# Side-chain swaps in a minibinder against UPF0122 protein SAMN06297422_1431

The target was UPF0122 protein SAMN06297422_1431, from Eubacteriales.

Target sequence: MDERLRQTLLYDFYGELLNDHQKNVFSAAVFDDMNYSEISEEFGCSRQAAFDLVKRINRKLENYEERLGLLKRFMSVRDRMNVLGDKIEDIEKHISETDLSNKEINTINKKLDDILAYSKEIVEDF

Starting binder: MSEFEELLREVRRRPRKSYFRFLRRRVEEDEDFDLEELSDNDGTEEENISRVGERAAELADALYDELLRLLERAARLRRRLR

Predicted starting complex, target first:
């Protein structure tokens, strides 16, 4: 997973556990795409202090995830739903591109049975 | 089709707040983990469970809605081929 996306999602899950200063610094670094020189100017600290603070915020967010696992659960469901979507799309394309024999109809219905079973597993993980 | 439609009805009946249930279980299983002590806000443990749970539920709503759309597509395919 892209590091910027991971940082964003961790903050989405756990950002309310941070204080206002941490939220402001994280937002500057990640959402406003400021470098440490810009952050140091904005918040009145040294560049090294800005670097250290951002690093500690990211570590704190990762520590929450290590204990709670909300992002891992979210990503697991999202990935399985993407697979489900691909399976459905493949059937939709196959039907639109060919005349269907009885053998092909039977094959597609078996694929829909597999899709149903896969869907039930996803629902159980919600 | 009835199987997919039955699953759709089942999914629509489930609480959208499954992440609250998951979160509370994780907090209760770990006696050394205290969201009041580990947070940098002034919230109590219960307030922080609520804050994190609401954020998780909001993020999951998009996935939940997408799952409903996928199941509707599969149900239509089943009806077309039966």

Every structure and binding outcome here was computed, and none was measured.

## Round 1: p.Leu63Asn

Binder Leu63, in helix 3, touched target Phe74, Val77, Arg78, Met81 and Phe126. The variant was predicted to associate about as readily as the starting design, which remained the incumbent. Asparagine kept all but Arg78, suggesting that leucine's greasy bulk was dispensable.

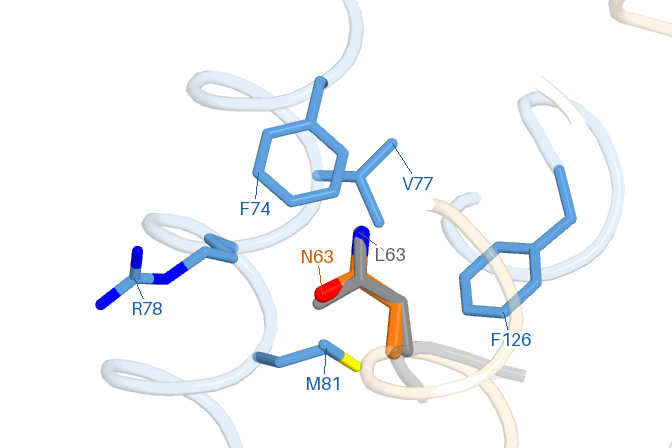
p.Leu63Asn beside target Phe74, Met81 and Phe126, with the old side chain gray, the new one orange and target residues blue. Dashes in these pictures mark polar contacts in a single prediction; a bond that most other predictions lack is treated as absent in the text.

## Round 2: p.Phe22Leu

Binder Phe22, in helix 2, lay against target Leu70 and Arg73. Introducing leucine brought no real shift in predicted binding, and the incumbent stayed. Only the Arg73 contact survived, so a smaller hydrophobic group apparently sufficed.

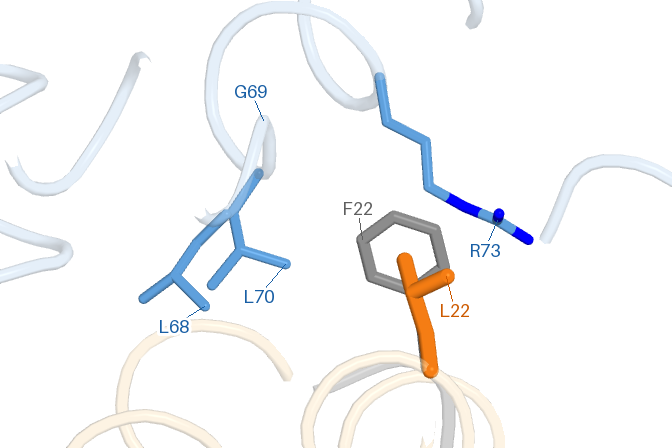
p.Phe22Leu near target Leu70 and Arg73.

## Round 3: p.Leu67Phe

Binder Leu67, in helix 3, met target Met81, Ile122 and Phe126. The swap was flagged as probably tighter in the model and became the incumbent. Phenylalanine kept those neighbors and reached target Leu84, Ser119 and Val123, plausibly filling a hydrophobic hollow more completely. Binder Arg14 also gained a salt bridge to target Glu124, and binder Ser18 a hydrogen bond to the backbone of target Asp125.

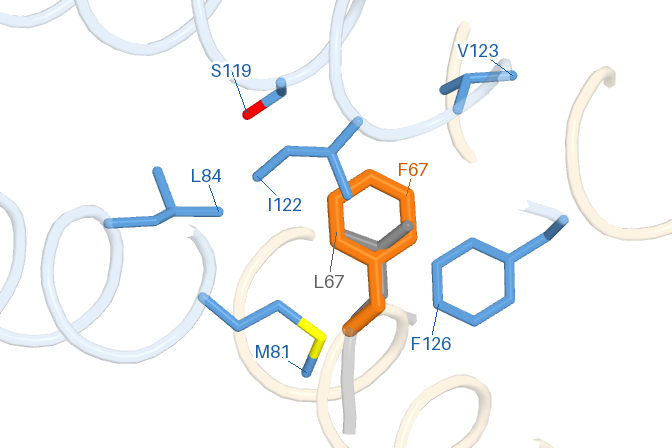
p.Leu67Phe among target Met81, Leu84, Ser119, Ile122, Val123 and Phe126.

## Round 4: p.Phe22Glu and p.Asn41Trp

Binder Phe22 covered target Leu70 and Arg73, while loop residue Asn41 hydrogen-bonded to the backbone of target Glu16. For predicted binding, the variant was impaired relative to the incumbent. Glu22 only grazed Arg73, whereas Trp41 kept the bond and leaned on target Leu17. Binder Ser18 lost target Asp125 and Phe126. Lost hydrophobic cover may have mattered, but neither swap was isolated.

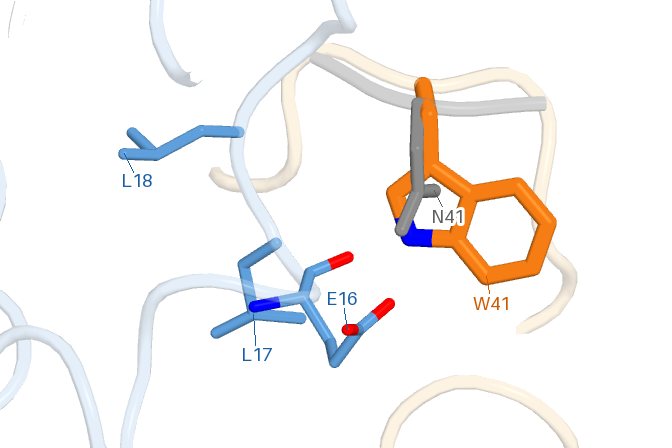
p.Asn41Trp beside target Glu16, Leu17 and Leu18.

## Round 5: p.Leu81Gln

Binder Leu81, ending helix 3, touched target Ile95 and Ile108, and its backbone hydrogen-bonded to target Asn109. The variant was modelled to associate as readily as the incumbent, which stayed. Glutamine retained only Ile108, implying that this peripheral position contributed little.

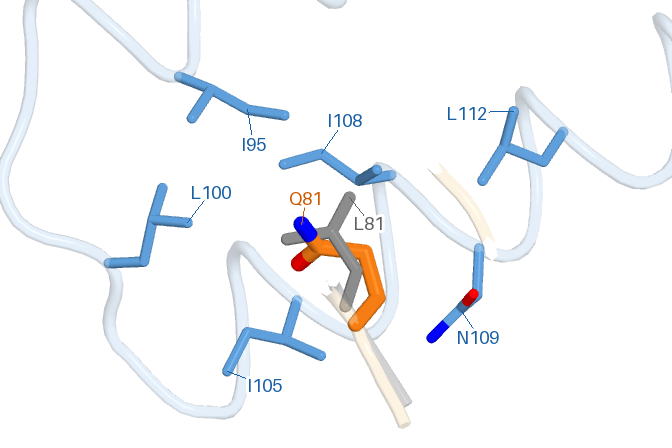
p.Leu81Gln near target Ile95, Ile108 and Asn109.

## Round 6: p.Phe22Thr and p.Leu70Lys

Binder Phe22 rested on target Leu70 and Arg73, and binder Leu70, in helix 3, on target Leu84, Gly85 and Ile88. Introducing both swaps gave a decline in predicted binding. Thr22 hydrogen-bonded to Arg73 but lost target Leu70. Lys70 kept its neighbors, placing a charge against a nonpolar surface. Either change could have been costly.

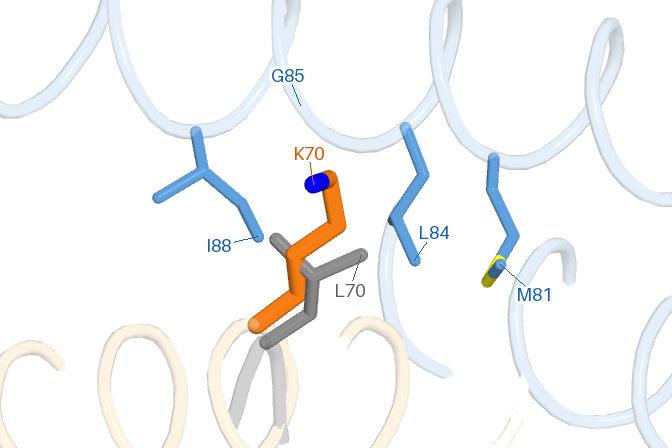
p.Leu70Lys against target Leu84, Gly85 and Ile88.

## Round 7: p.Ser39Leu

Binder Ser39, in the loop before helix 3, touched target Leu17. The swap was flagged as probably looser than the incumbent in the model. Leucine still met Leu17, but binder Leu35 lost that contact and binder Asp40 lost target Asn19. The extra bulk may have nudged the loop aside.

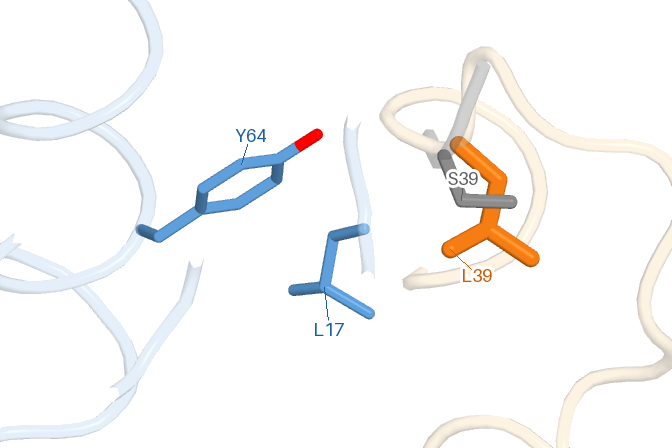
p.Ser39Leu near target Leu17 and Tyr64.

## Round 8: p.Glu3Pro and p.Pro15Val

Binder Glu3, in helix 1, touched target Leu116 and sat near the like-charged Asp113, while loop residue Pro15 grazed target Phe126. In computed binding, the pair was impaired. Pro3 kept Leu116 and Val15 settled against Phe126, but binder Ser18 lost target Asp125. Removing one proline and adding another perhaps altered the backbone enough to outweigh the relief of charge repulsion.

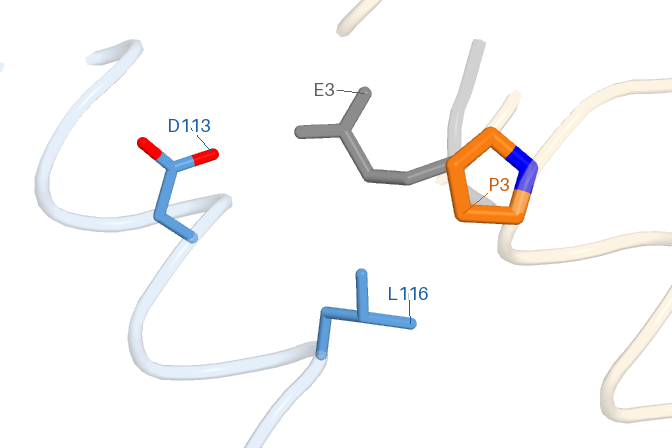
p.Glu3Pro beside target Asp113 and Leu116.

## Round 9: p.Phe4Val and p.Ser18Glu

Binder Phe4, in helix 1, covered target Leu112, Ile115 and Leu116. Binder Ser18, in helix 2, hydrogen-bonded to target Arg73 and the Asp125 backbone, and touched Phe126. The variant was predicted to associate less readily than the incumbent. Val4 reached only Leu116, and Glu18 merely brushed Phe126. Both reduced packing and an acid near the target's acidic end were plausible causes.

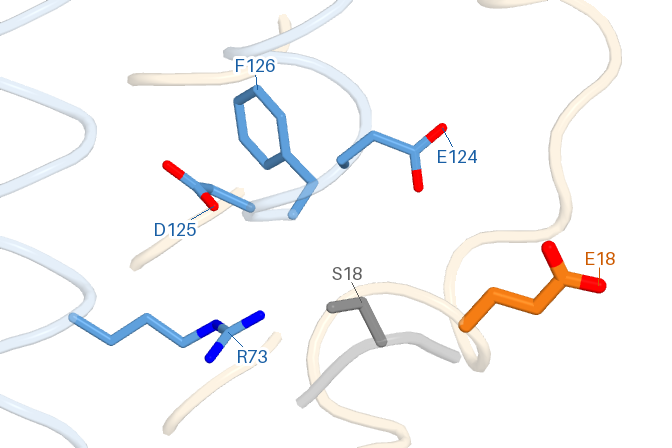
p.Ser18Glu near target Arg73, Asp125 and Phe126.

## Round 10: p.Arg26Ile and p.Ala56Leu

Binder Arg26, in helix 2, hydrogen-bonded to the backbone of target Arg67 and touched Leu68. Binder Ala56, in helix 3, faced target Phe13. Introducing the pair lowered predicted binding. Ile26 kept Leu68 but could not make the bond, and Leu56 gained no new partner. The missing bond or crowding at position 56 could have been responsible.

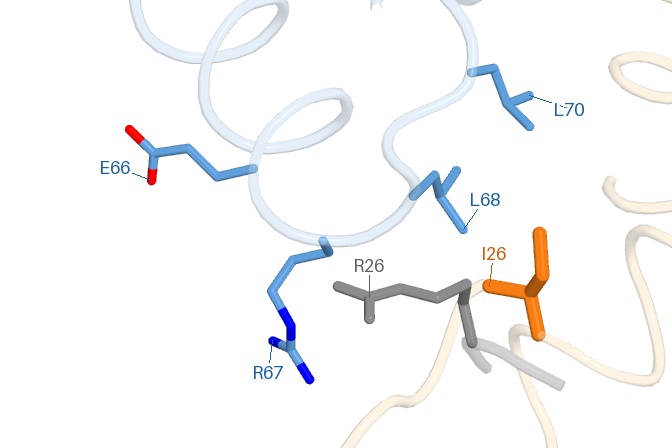
p.Arg26Ile beside target Arg67 and Leu68.

## Round 11: p.Ala56Trp

Binder Ala56 touched only target Phe13. The swap was flagged as probably looser than the incumbent in the prediction. Tryptophan additionally reached target Leu70, Arg73 and Phe74, yet binder Arg14 lost target Val123 and Glu124, and binder Ser18 lost its bond to Asp125. The large ring seemed to act as a wedge, disturbing more than it added.

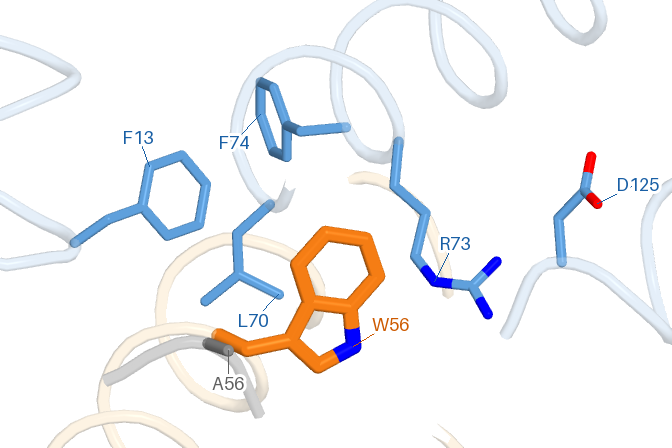
p.Ala56Trp among target Phe13, Leu70, Arg73 and Phe74.

## Round 12: p.Leu35Val

Binder loop residue Leu35 rested against target Leu17. In modelled binding, the variant was impaired. Valine scarcely reached Leu17, and binder Asp40 lost target Leu18, suggesting that the longer side chain had helped seat the loop.

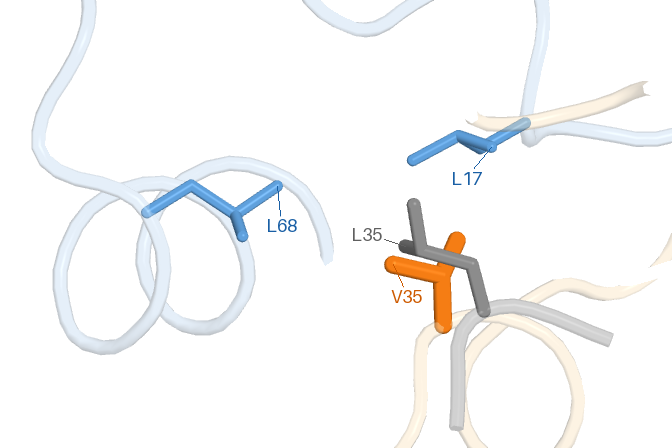
p.Leu35Val near target Leu17 and Leu68.

## Round 13: p.Tyr19Lys and p.Leu59Ile

Binder Tyr19, in helix 2, lay against target Arg73, and Leu59, in helix 3, against target Asp12 and Phe13. The variant was expected to associate less readily than the incumbent. Lys19 left Arg73 and only skimmed target Phe126, while Ile59 added target Phe74. Replacing an aromatic ring with a positive charge near arginine seemed the likelier cause, though the swaps came together.

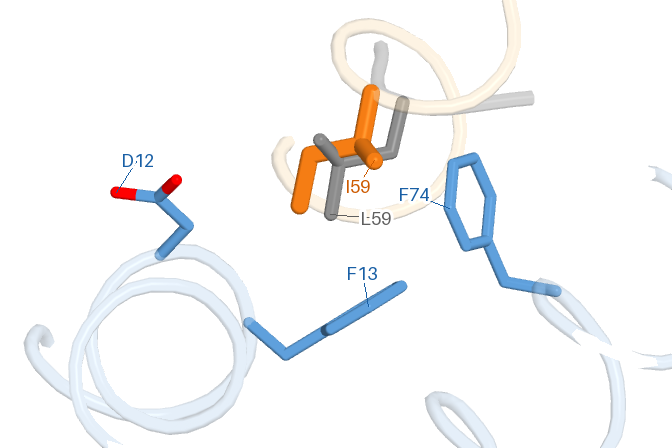
p.Leu59Ile beside target Asp12, Phe13 and Phe74.

## Round 14: p.Phe22Asp and p.Leu70Ala

Binder Phe22 contacted target Leu70 and Arg73, and binder Leu70 spanned target Leu84, Gly85 and Ile88. Introducing these swaps brought a decline in computed binding. Asp22 formed a salt bridge with Arg73, and Ala70 kept only Leu84. The new ion pair apparently could not offset the combined loss of hydrophobic surface.

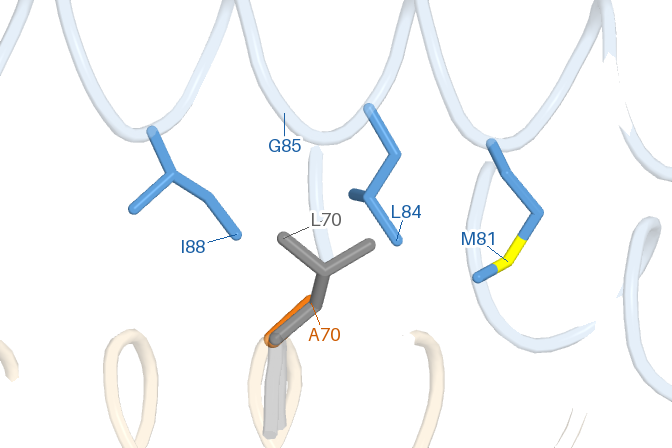
p.Leu70Ala near target Leu84, Gly85 and Ile88.

## Round 15: p.Leu70Gln

Binder Leu70 again started against target Leu84, Gly85 and Ile88. The swap was flagged as probably indistinguishable from the incumbent in the model and was not kept. Glutamine held Leu84 and Ile88, so an uncharged side chain of similar length appeared adequate.

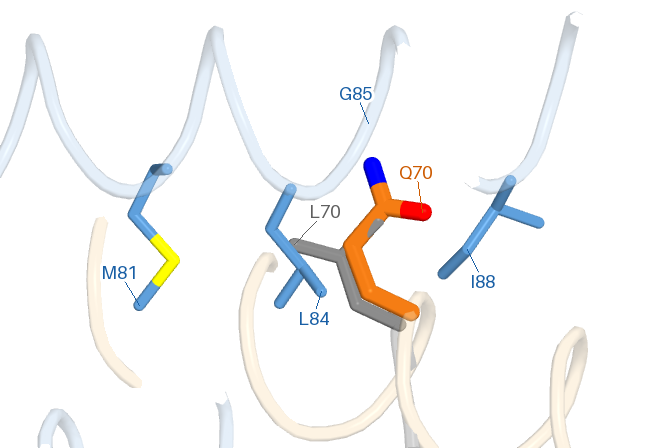
p.Leu70Gln against target Leu84, Gly85 and Ile88.

## Round 16: p.Leu81His

Binder Leu81 touched target Ile95 and Ile108, with a backbone bond to Asn109. For predicted binding, the variant was essentially unchanged, and the incumbent stayed. Histidine kept Ile95 and the bond but lost Ile108, again pointing to a tolerant edge position.

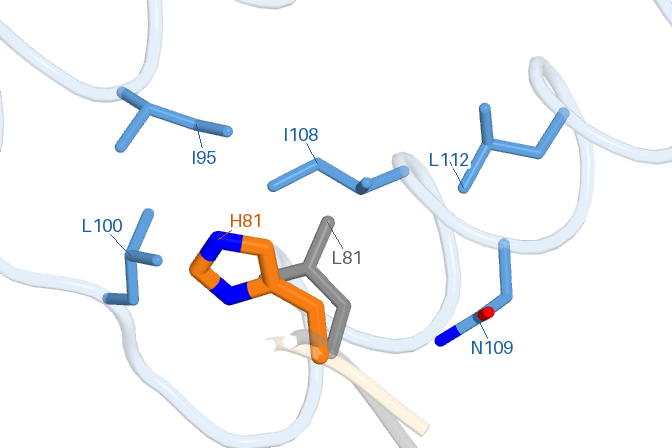
p.Leu81His near target Ile95, Ile108 and Asn109.

## Round 17: p.Phe33Leu and p.Leu63Pro

Binder loop residue Phe33 touched target Arg67 and Leu68, and binder Leu63 met target Phe74, Val77, Arg78, Met81 and Phe126. The variant was predicted to associate more readily and became the incumbent. Leu33 kept both partners, while Pro63 retained only Phe74 and Phe126. Binder Leu35 moved from target Leu17 to Leu68, and binder Leu38 traded its backbone hydrogen bonds for packing against target Tyr64. These contacts did not clearly explain the gain, especially as proline usually strains a helix, and neither swap could be credited alone.

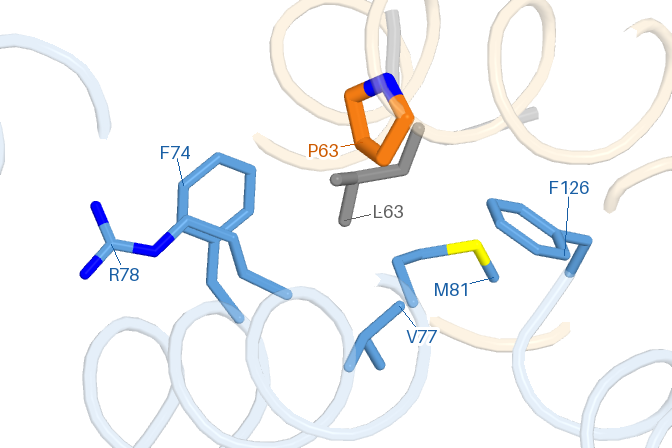
p.Leu63Pro near target Phe74, Met81 and Phe126.

## Round 18: p.Leu59Ile

Binder Leu59 touched target Asp12 and Phe13. Introducing isoleucine alone gave no appreciable shift in predicted binding, and the incumbent stayed. It added target Phe74 without evident benefit. This strengthened the suspicion of p.Tyr19Lys in round 13, although the background had since changed.

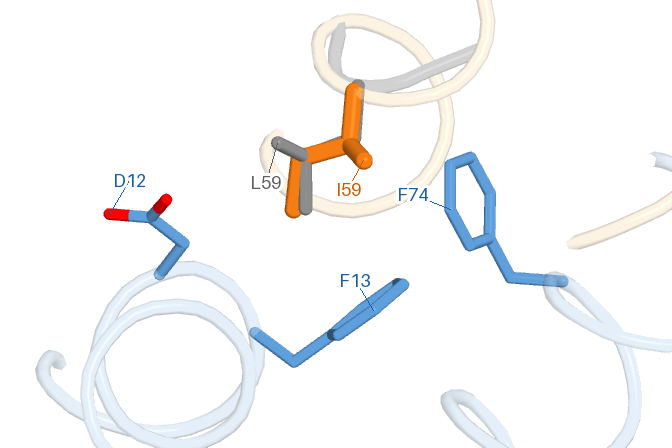
p.Leu59Ile alongside target Asp12, Phe13 and Phe74.

## The final design

The best design carried p.Phe33Leu, p.Leu63Pro and p.Leu67Phe. It was predicted to bind better than the start, with a confidently modelled interface.

Final binder: MSEFEELLREVRRRPRKSYFRFLRRRVEEDEDLDLEELSDNDGTEEENISRVGERAAELADAPYDEFLRLLERAARLRRRLR

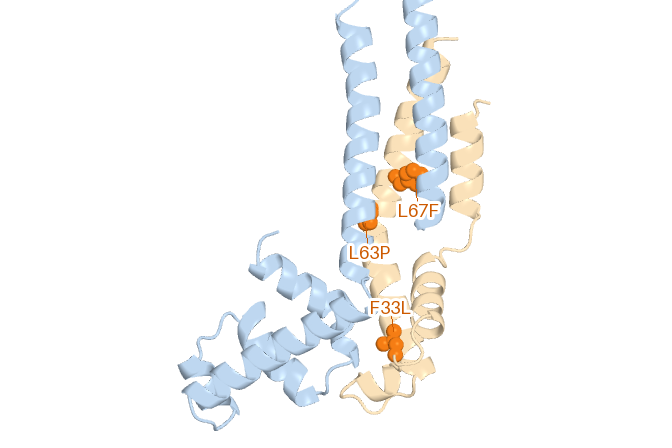
The whole final complex, with the target pale blue, the binder pale orange and the side chains that differ from the start as orange spheres.

## What the target wants from a binder

The predictions favored an aromatic ring at binder position 67, in the hollow around target Met81, Leu84, Ile122 and Phe126. They also favored keeping binder Arg14 and Ser18 against the target's C-terminal residues. Ser18's contacts there weakened in most variants predicted to be looser, though that may have been a symptom.

Elsewhere, the models favored small residues at binder positions 39 and 56 and leucine's reach at 35. Evidence from paired swaps more tentatively supported hydrophobic groups at 4 and 22, tyrosine at 19 and arginine at 26. Binder Asp30, Asp40, Arg55, Arg73 and Arg78 formed modelled salt bridges but were never varied.

Binder positions 63, 70 and 81 tolerated the uncharged polar residues tried, and 59 accepted isoleucine. Leu33 and Pro63 were supported only as a pair. The predictions argued against forcing bulk into close-fitting sites and, less firmly, against trading hydrophobic cover near target Leu70 and Arg73 for polar or charged groups.